Biochemist: The target is an L,D-transpeptidase family protein from Hyphomicrobiales.

Target sequence: SVKKAPPKLSSKMMAQMSVKSMRPESPVLVRIFKQESELEVWKIDKTGNYALLKTYPMCRWSGKLGPKMKTGDRQAPEGFYHVSAGMLNPNSQYYVSFNLGYPNRLESALGYTGEALMVHGACSSSGCYAMTDAQVGEIYAIVARALQGGQDRFQVQAYPFRMTARNMVAHRNDPNMPFWKTLKEGYDYFEVTR

Starting nanobody: DVQLVESGGGSVQAGGSLRLSCAASGKTSRIFVMGWFRQAPGKEREGVAAGRRYTGITYYADSVKGRFTVSLDNAENTVYLQMNSLKPEDTALYYCAAELFPFSPRPNYEDEYYWGQGTQVTVSS

In silico complex, binder last:
Amino acid sequence: SVKKAPPKLSSKMMAQMSVKSMRPESPVLVRIFKQESELEVWKIDKTGNYALLKTYPMCRWSGKLGPKMKTGDRQAPEGFYHVSAGMLNPNSQYYVSFNLGYPNRLESALGYTGEALMVHGACSSSGCYAMTDAQVGEIYAIVARALQGGQDRFQVQAYPFRMTARNMVAHRNDPNMPFWKTLKEGYDYFEVTR
Amino acid sequence: DVQLVESGGGSVQAGGSLRLSCAASGKTSRIFVMGWFRQAPGKEREGVAAGRRYTGITYYADSVKGRFTVSLDNAENTVYLQMNSLKPEDTALYYCAAELFPFSPRPNYEDEYYWGQGTQVTVSS
């Protein structure tokens, strides 16, 4: 296969970071909302708190609202994940990608490798969270730069929807509510502490 | 600050069964995986079985598949390990473990997981 140079931060994105007082190497955090089909990139600014850098629309995500229930169910995951430098792939068959770190630490210690759960380009139906090449290239460059700046790994928070009171009420009879109430604790933690 | 307390260990003849329990207390709402590891004398600790709390997804080491069953009681914050068709090589100190959702968004946060003190299982031929 042909090796490509990894995506680099554009001068436009660096200018956006500068306006928001974000160094290119400052730490990042990613949030995903399935119902809204949005991915948010947050970065630490000069105050030491996370601020929103950019919200991206997703073209596709696999499955329905709810967590992944078994290997091979083609379900985009919900939960809290970690991405380190080794989980980035600048030469993906889907342009570029990064692995969400499924399975978790205890599952990995058991030797379970599971299926790779990805954020990737090409707007294809083959990934868990799919975006355009331009979007994922920019996101890749942003997160790669943060990892180069000393952040060992960044967190990805994947939610069924924005966990507002309105959405919690709208979904109150869903069998996933016990799980979603736990995710909402994490959602609220971020909303308060940034 | 989650505490894990194992019970149900003991001695049994090969071919027998035991059921281990592990009750979690403290800040249990954040637990999303519970599981079992074991360590035989002179060997490294190895994973046995685990289950995701809310989805029912389970994982098993190859050496115990078909013989052991992990299950979770979310209301009681308890994980069980049903061990059937026990073999002398299953003799070990069995530890309960739990992993918590890492709600802290801080860049240098550490994974949060807890271990029990262990319960001995001895399988005689």

None of these binders has been made or tested, so every structure and outcome is a prediction.

The first trial puts glutamate in place of Tyr113, in the binder's CDR3. What happens?

Structural biologist: It ranks worse than the starting design, our parent. Tyrosine lies against target Arg105 and hydrogen-bonds to it. Glutamate forms a salt bridge instead, but binder Asp111 loses its bridges to target Arg105 and Arg153, which may outweigh the gain.

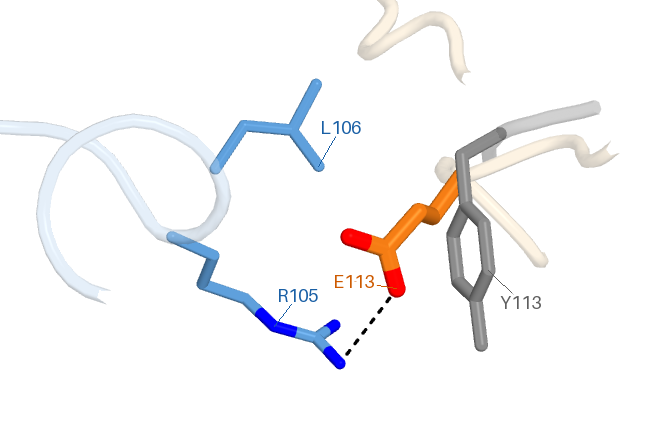
Glutamate (orange) in place of Tyr113 (gray), with target Arg105 and Leu106 in blue. Each close-up shows one of several predicted models, with close polar atoms joined by dashes; the text follows the consensus of the predictions, so the two can differ.

Biochemist: And asparagine in place of Phe103, also in CDR3?

Structural biologist: That ranks far worse. The ring rests against target Phe80 and the helix bearing Thr182, Glu185 and Gly186. The variant cannot be placed reliably, perhaps because a small polar amide cannot cover that surface.

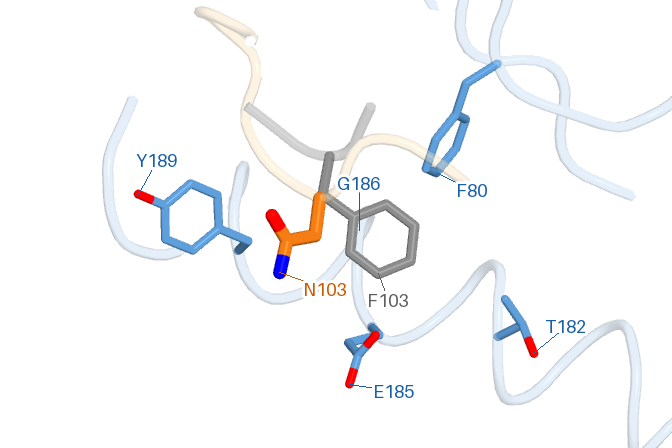
Asparagine in place of Phe103, with target Phe80, Thr182, Glu185 and Gly186.

Biochemist: What about lysine in place of Tyr109, in the same loop?

Structural biologist: It is predicted to be damaging. Tyr109 leans on target Arg153 and hydrogen-bonds to it through its own backbone. Lysine makes no lasting contact, possibly because the two positive charges repel.

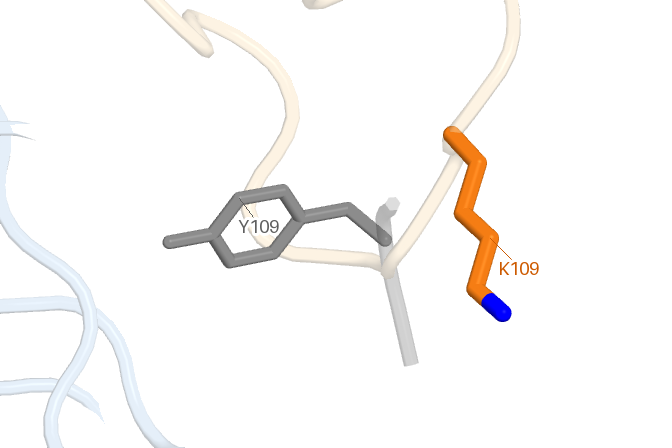
Lysine in place of Tyr109, with the parent overlaid on the variant's pose.

Biochemist: How does glycine in place of Tyr113 fare?

Structural biologist: It ranks far below the parent. Without the ring and hydroxyl, this position only grazes target Arg105. Binder Glu99 gains a salt bridge to that arginine, apparently too little compensation.

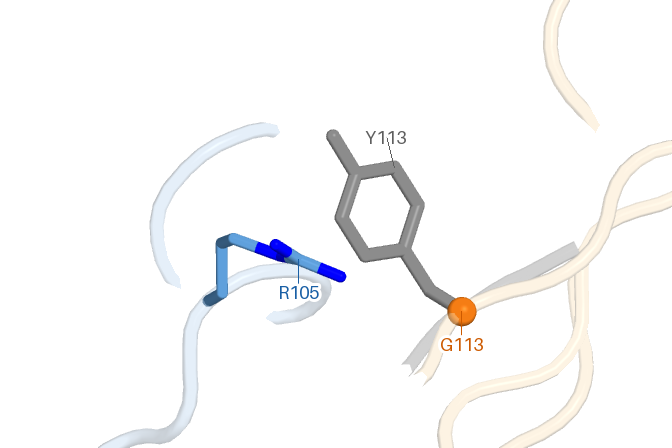
Glycine in place of Tyr113, with target Arg105.

Biochemist: And lysine in place of Phe101, in CDR3?

Structural biologist: That is predicted to be very damaging. Phenylalanine sits in a largely nonpolar patch formed by target Phe80, Phe179, Thr182 and Leu183. With lysine, no convincing complex emerges, probably because burying a charge there is costly.

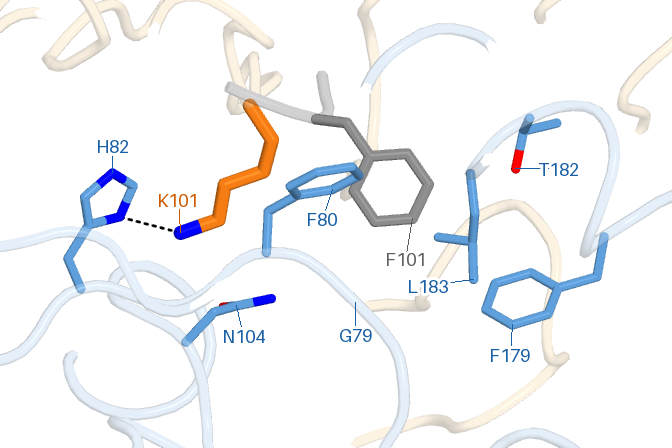
Lysine in place of Phe101, with target Phe80, Phe179, Thr182 and Leu183.

Biochemist: What does arginine in place of Tyr113 do?

Structural biologist: It ranks far worse. The binder's placement becomes uncertain, so I can only infer that a positive charge is a poor substitute for an aromatic ring beside target Arg105.

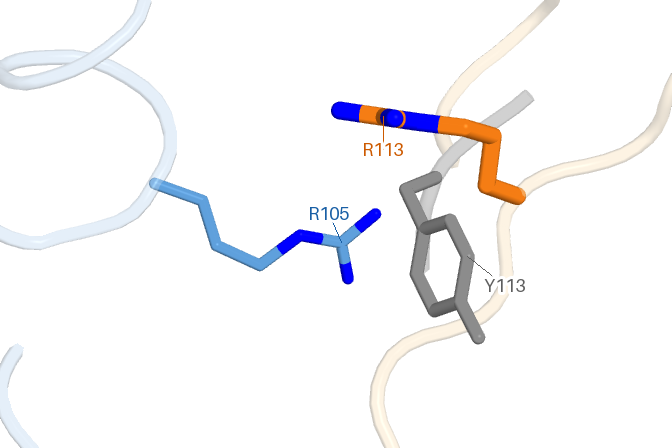
Arginine in place of Tyr113, with target Arg105.

Biochemist: In CDR2, what about methionine in place of Thr55?

Structural biologist: It is predicted to be tolerated, ranking about level, so the parent stays. Threonine touches target Pro67 and Met69; methionine keeps Pro67 and trades Met69 for Phe179. Binder Tyr54 loses its hydrogen bond to target Thr182, and the changes seem to balance.

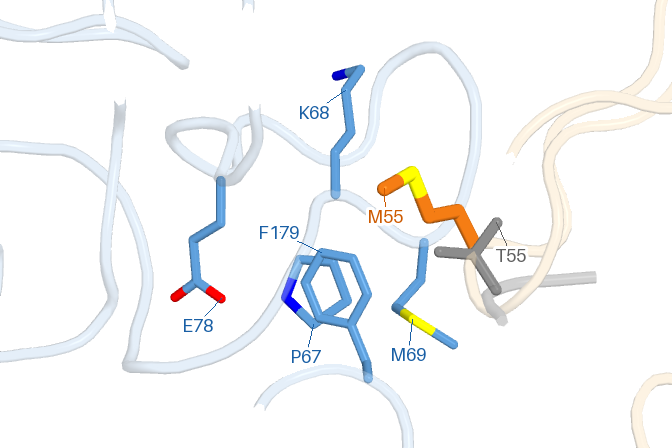
Methionine in place of Thr55, with target Pro67, Met69 and Phe179.

Biochemist: And histidine in place of Ser104, in CDR3?

Structural biologist: The variant ranks far worse. Serine's backbone hydrogen-bonds to target Gln155. Histidine loses that bond and meets target Tyr189 instead, while binder Glu99 loses a hydrogen bond to the backbone of target Arg105. The larger side chain may displace the loop.

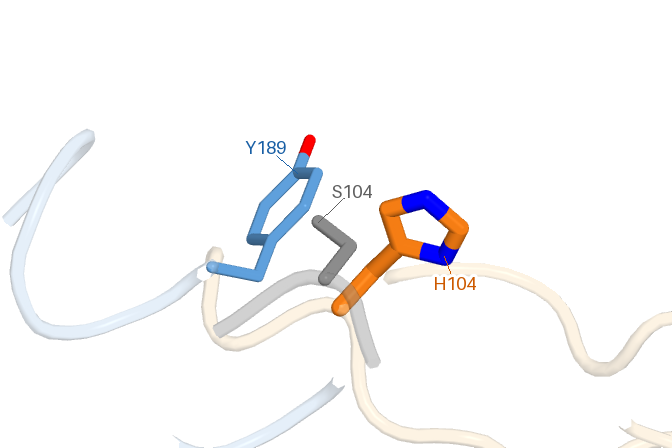
Histidine in place of Ser104, with target Tyr189.

Biochemist: How about lysine in place of Thr55?

Structural biologist: This replacement is predicted to be very damaging. Lysine keeps target Met69 but loses Pro67, and binder Tyr59 loses its hydrogen bond to target Tyr102. Since methionine is tolerated, charge is a likelier cause than length, perhaps because target Lys68 is nearby.

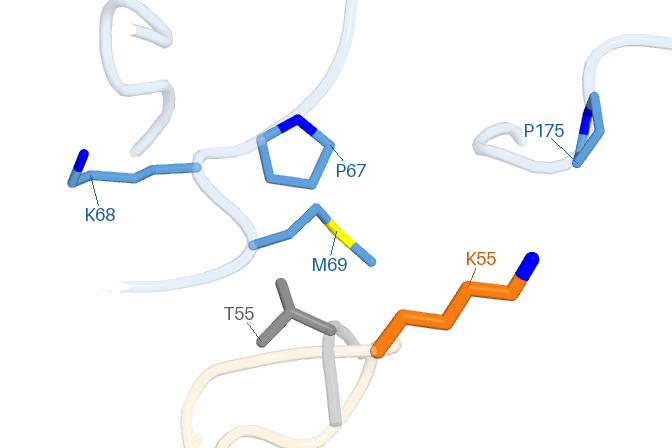
Lysine in place of Thr55, with target Pro67, Lys68 and Met69.

Biochemist: What comes of tyrosine in place of Ala97, at the base of CDR3?

Structural biologist: It ranks far below the parent. Alanine's methyl group meets Leu106 on a target helix. The variant has no dependable bound arrangement, suggesting there is too little room for a ring.

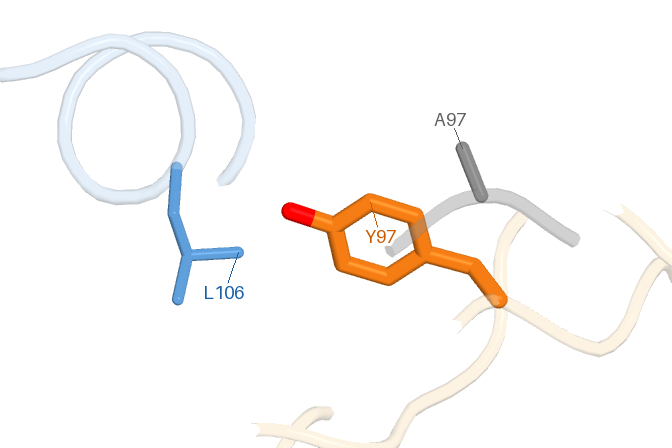
Tyrosine in place of Ala97, with target Leu106.

Biochemist: And tryptophan in place of Phe101?

Structural biologist: That ranks better and becomes the parent. Tryptophan keeps target Phe80, Phe179 and Leu183, giving up Thr182 and reaching Gly79. Its broader ring plausibly fills the nonpolar patch more fully. Binder Phe103 also shifts from target Thr182 to Tyr189, and binder Pro105 settles against target Tyr50, although binder Tyr54 loses its hydrogen bond to Thr182.

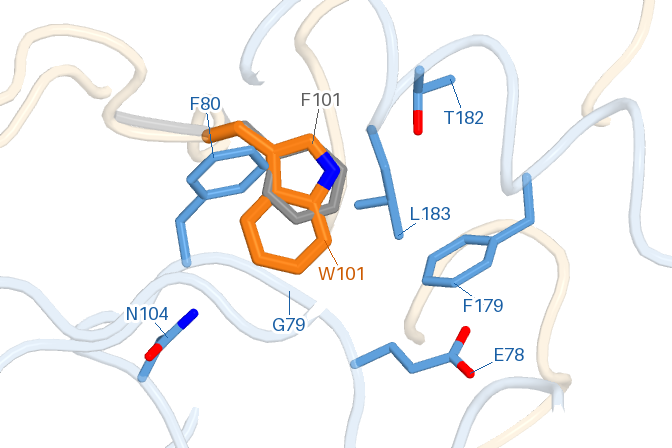
Tryptophan in place of Phe101, with target Gly79, Phe80, Phe179 and Leu183.

Biochemist: With Trp101 carried forward, what about valine in place of Tyr54, in CDR2?

Structural biologist: It ranks worse. Tyrosine spans Pro178, Phe179 and Thr182 on a target helix, whereas valine reaches only Phe179 and is probably too short. Binder Ser29 also loses its hydrogen bond to target Glu185.

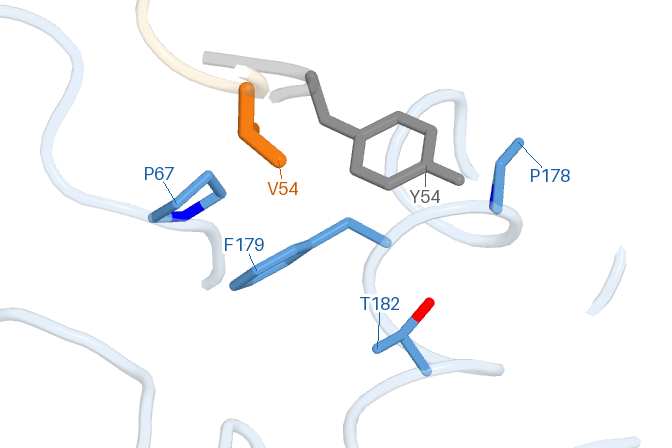
Valine in place of Tyr54, with target Pro178, Phe179 and Thr182.

Biochemist: And histidine in place of Tyr59, also in CDR2?

Structural biologist: It is predicted to be advantageous, and joins Trp101 in the parent. Histidine keeps the hydrogen bond to target Glu107 and the contacts with Glu107 and Tyr112, but drops the bond to Tyr102. Elsewhere, binder Asn108 comes to rest against target Asp152. These contacts do not clearly explain the gain.

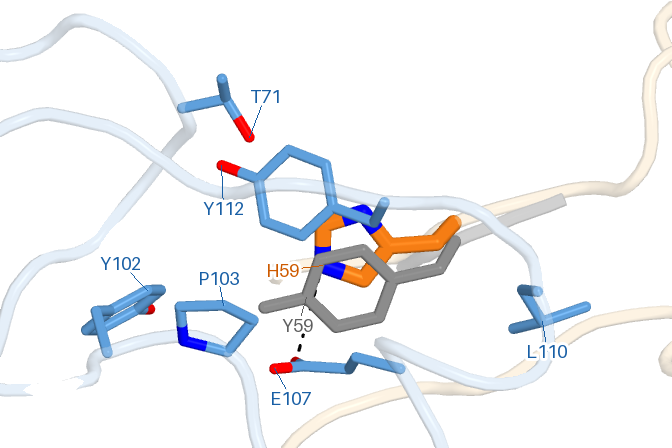
Histidine in place of Tyr59, with target Tyr102, Glu107 and Tyr112.

Biochemist: How does isoleucine in place of Tyr54 compare with that parent?

Structural biologist: It ranks far worse. Like valine, it retains only target Phe179, and here binder Asn108 also lets go of target Asp152. Branched aliphatic side chains seem unable to match the ring's coverage of the helix.

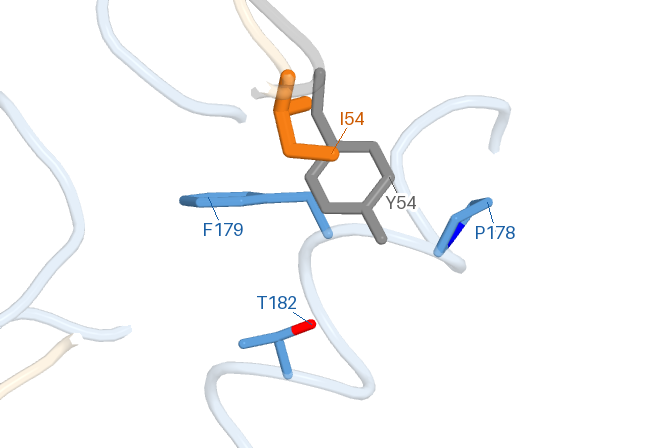
Isoleucine in place of Tyr54, with target Pro178, Phe179 and Thr182.

Biochemist: What about lysine in place of Asn108, in CDR3?

Structural biologist: That is predicted to be damaging. Asparagine touches target Asp152 and hydrogen-bonds to its backbone. Despite its complementary charge, lysine finds no stable partner, and the backbone of binder Tyr109 loses its bond to target Arg153.

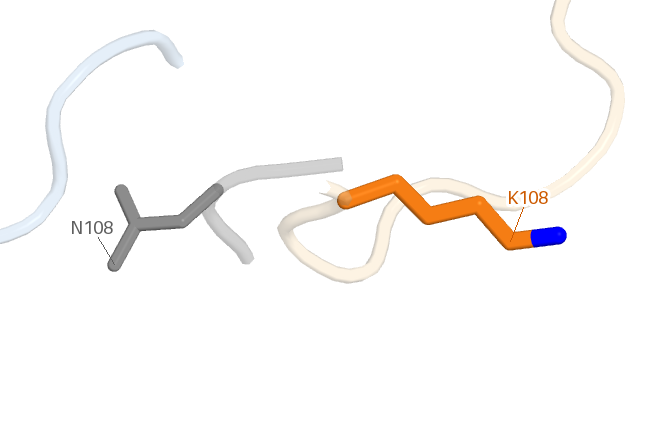
Lysine in place of Asn108, with the parent overlaid on the variant's pose.

Biochemist: And aspartate in place of Tyr113?

Structural biologist: The design ranks far worse. Its position on the target is unresolved. As with glutamate, an opposite charge apparently cannot replace tyrosine's fit against target Arg105, and aspartate has less reach.

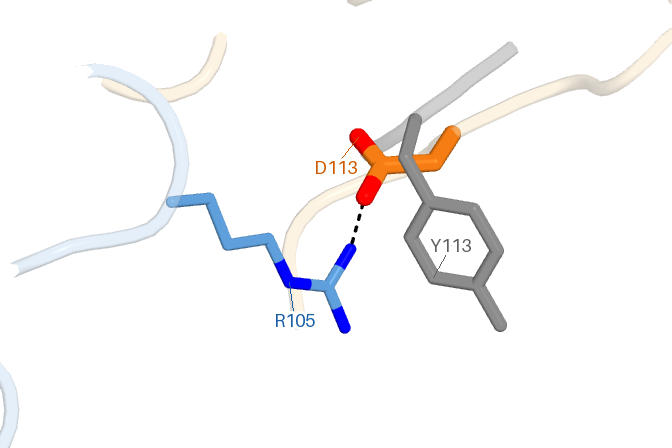
Aspartate in place of Tyr113, with target Arg105.

Biochemist: What happens with asparagine in place of Arg52, in CDR2?

Structural biologist: It is predicted to be very damaging. Arginine lies against target Tyr102 and forms a salt bridge with Glu107. No trustworthy binding mode appears with asparagine, probably because it lacks both the length and the charge.

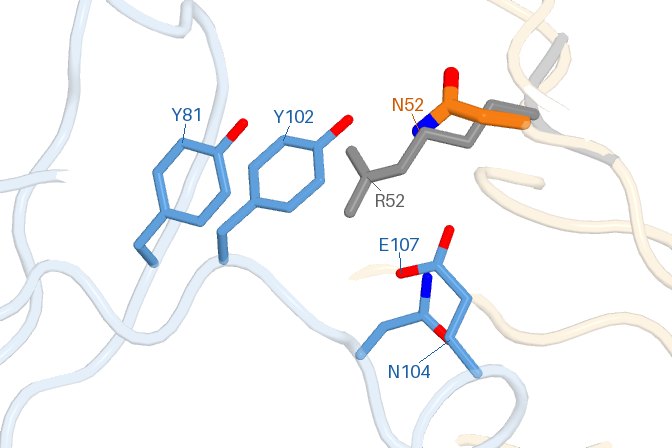
Asparagine in place of Arg52, overlaid on the parent's pose, with target Tyr102 and Glu107.

Biochemist: And arginine in place of Asn108?

Structural biologist: It ranks worse. Arginine gives up target Asp152 and only brushes Arg153. The loop's contacts rearrange, with binder Pro107 leaving target Pro27 and Ile44 for His82. Together with lysine, this suggests that long, positive side chains fit poorly here.

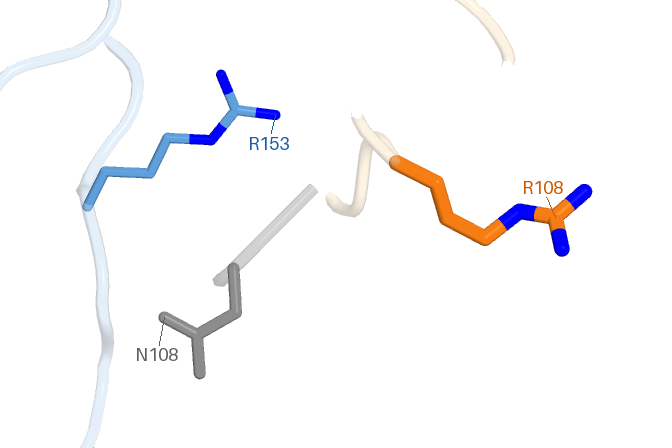
Arginine in place of Asn108, with target Arg153 and the parent overlaid on the variant's pose.

Biochemist: Which design ranks best overall?

Structural biologist: The one with tryptophan in place of Phe101 and histidine in place of Tyr59. It ranks better than the start, and its interface is predicted with confidence.

Final sequence: DVQLVESGGGSVQAGGSLRLSCAASGKTSRIFVMGWFRQAPGKEREGVAAGRRYTGITHYADSVKGRFTVSLDNAENTVYLQMNSLKPEDTALYYCAAELWPFSPRPNYEDEYYWGQGTQVTVSS

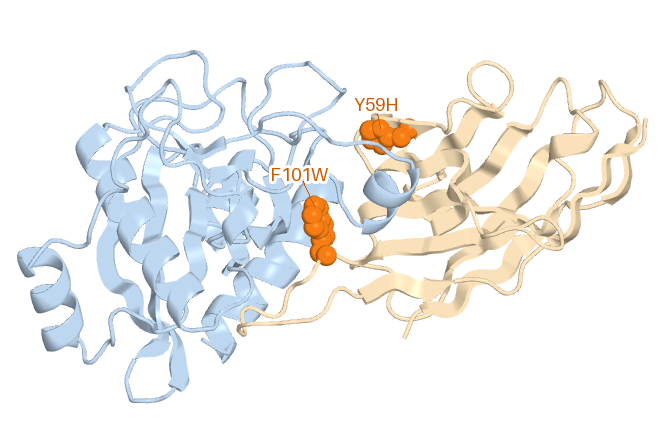
The final complex, with the target pale blue, the binder pale orange, and binder His59 and Trp101 as orange spheres.

Biochemist: So what does this target want from a binder?

Structural biologist: The predictions favor aromatic rings against target Phe80 and the helix around Phe179: tryptophan at binder position 101, phenylalanine at 103 and tyrosine at 54. Around target Glu107 they favor binder Arg52 and His59, and against target Arg105, binder Tyr113 outranks every replacement tried.

Compact side chains are preferred elsewhere: binder Ala97 against target Leu106, binder Ser104 with its backbone bonded to target Gln155, and binder Asn108 beside target Asp152. Binder position 55 accepts threonine or methionine.

On the binder, the predictions argue against positive charge at 55, 101, 108, 109 or 113, acids or glycine at 113, rings at 97 or 104, and smaller side chains at 52, 54 or 103.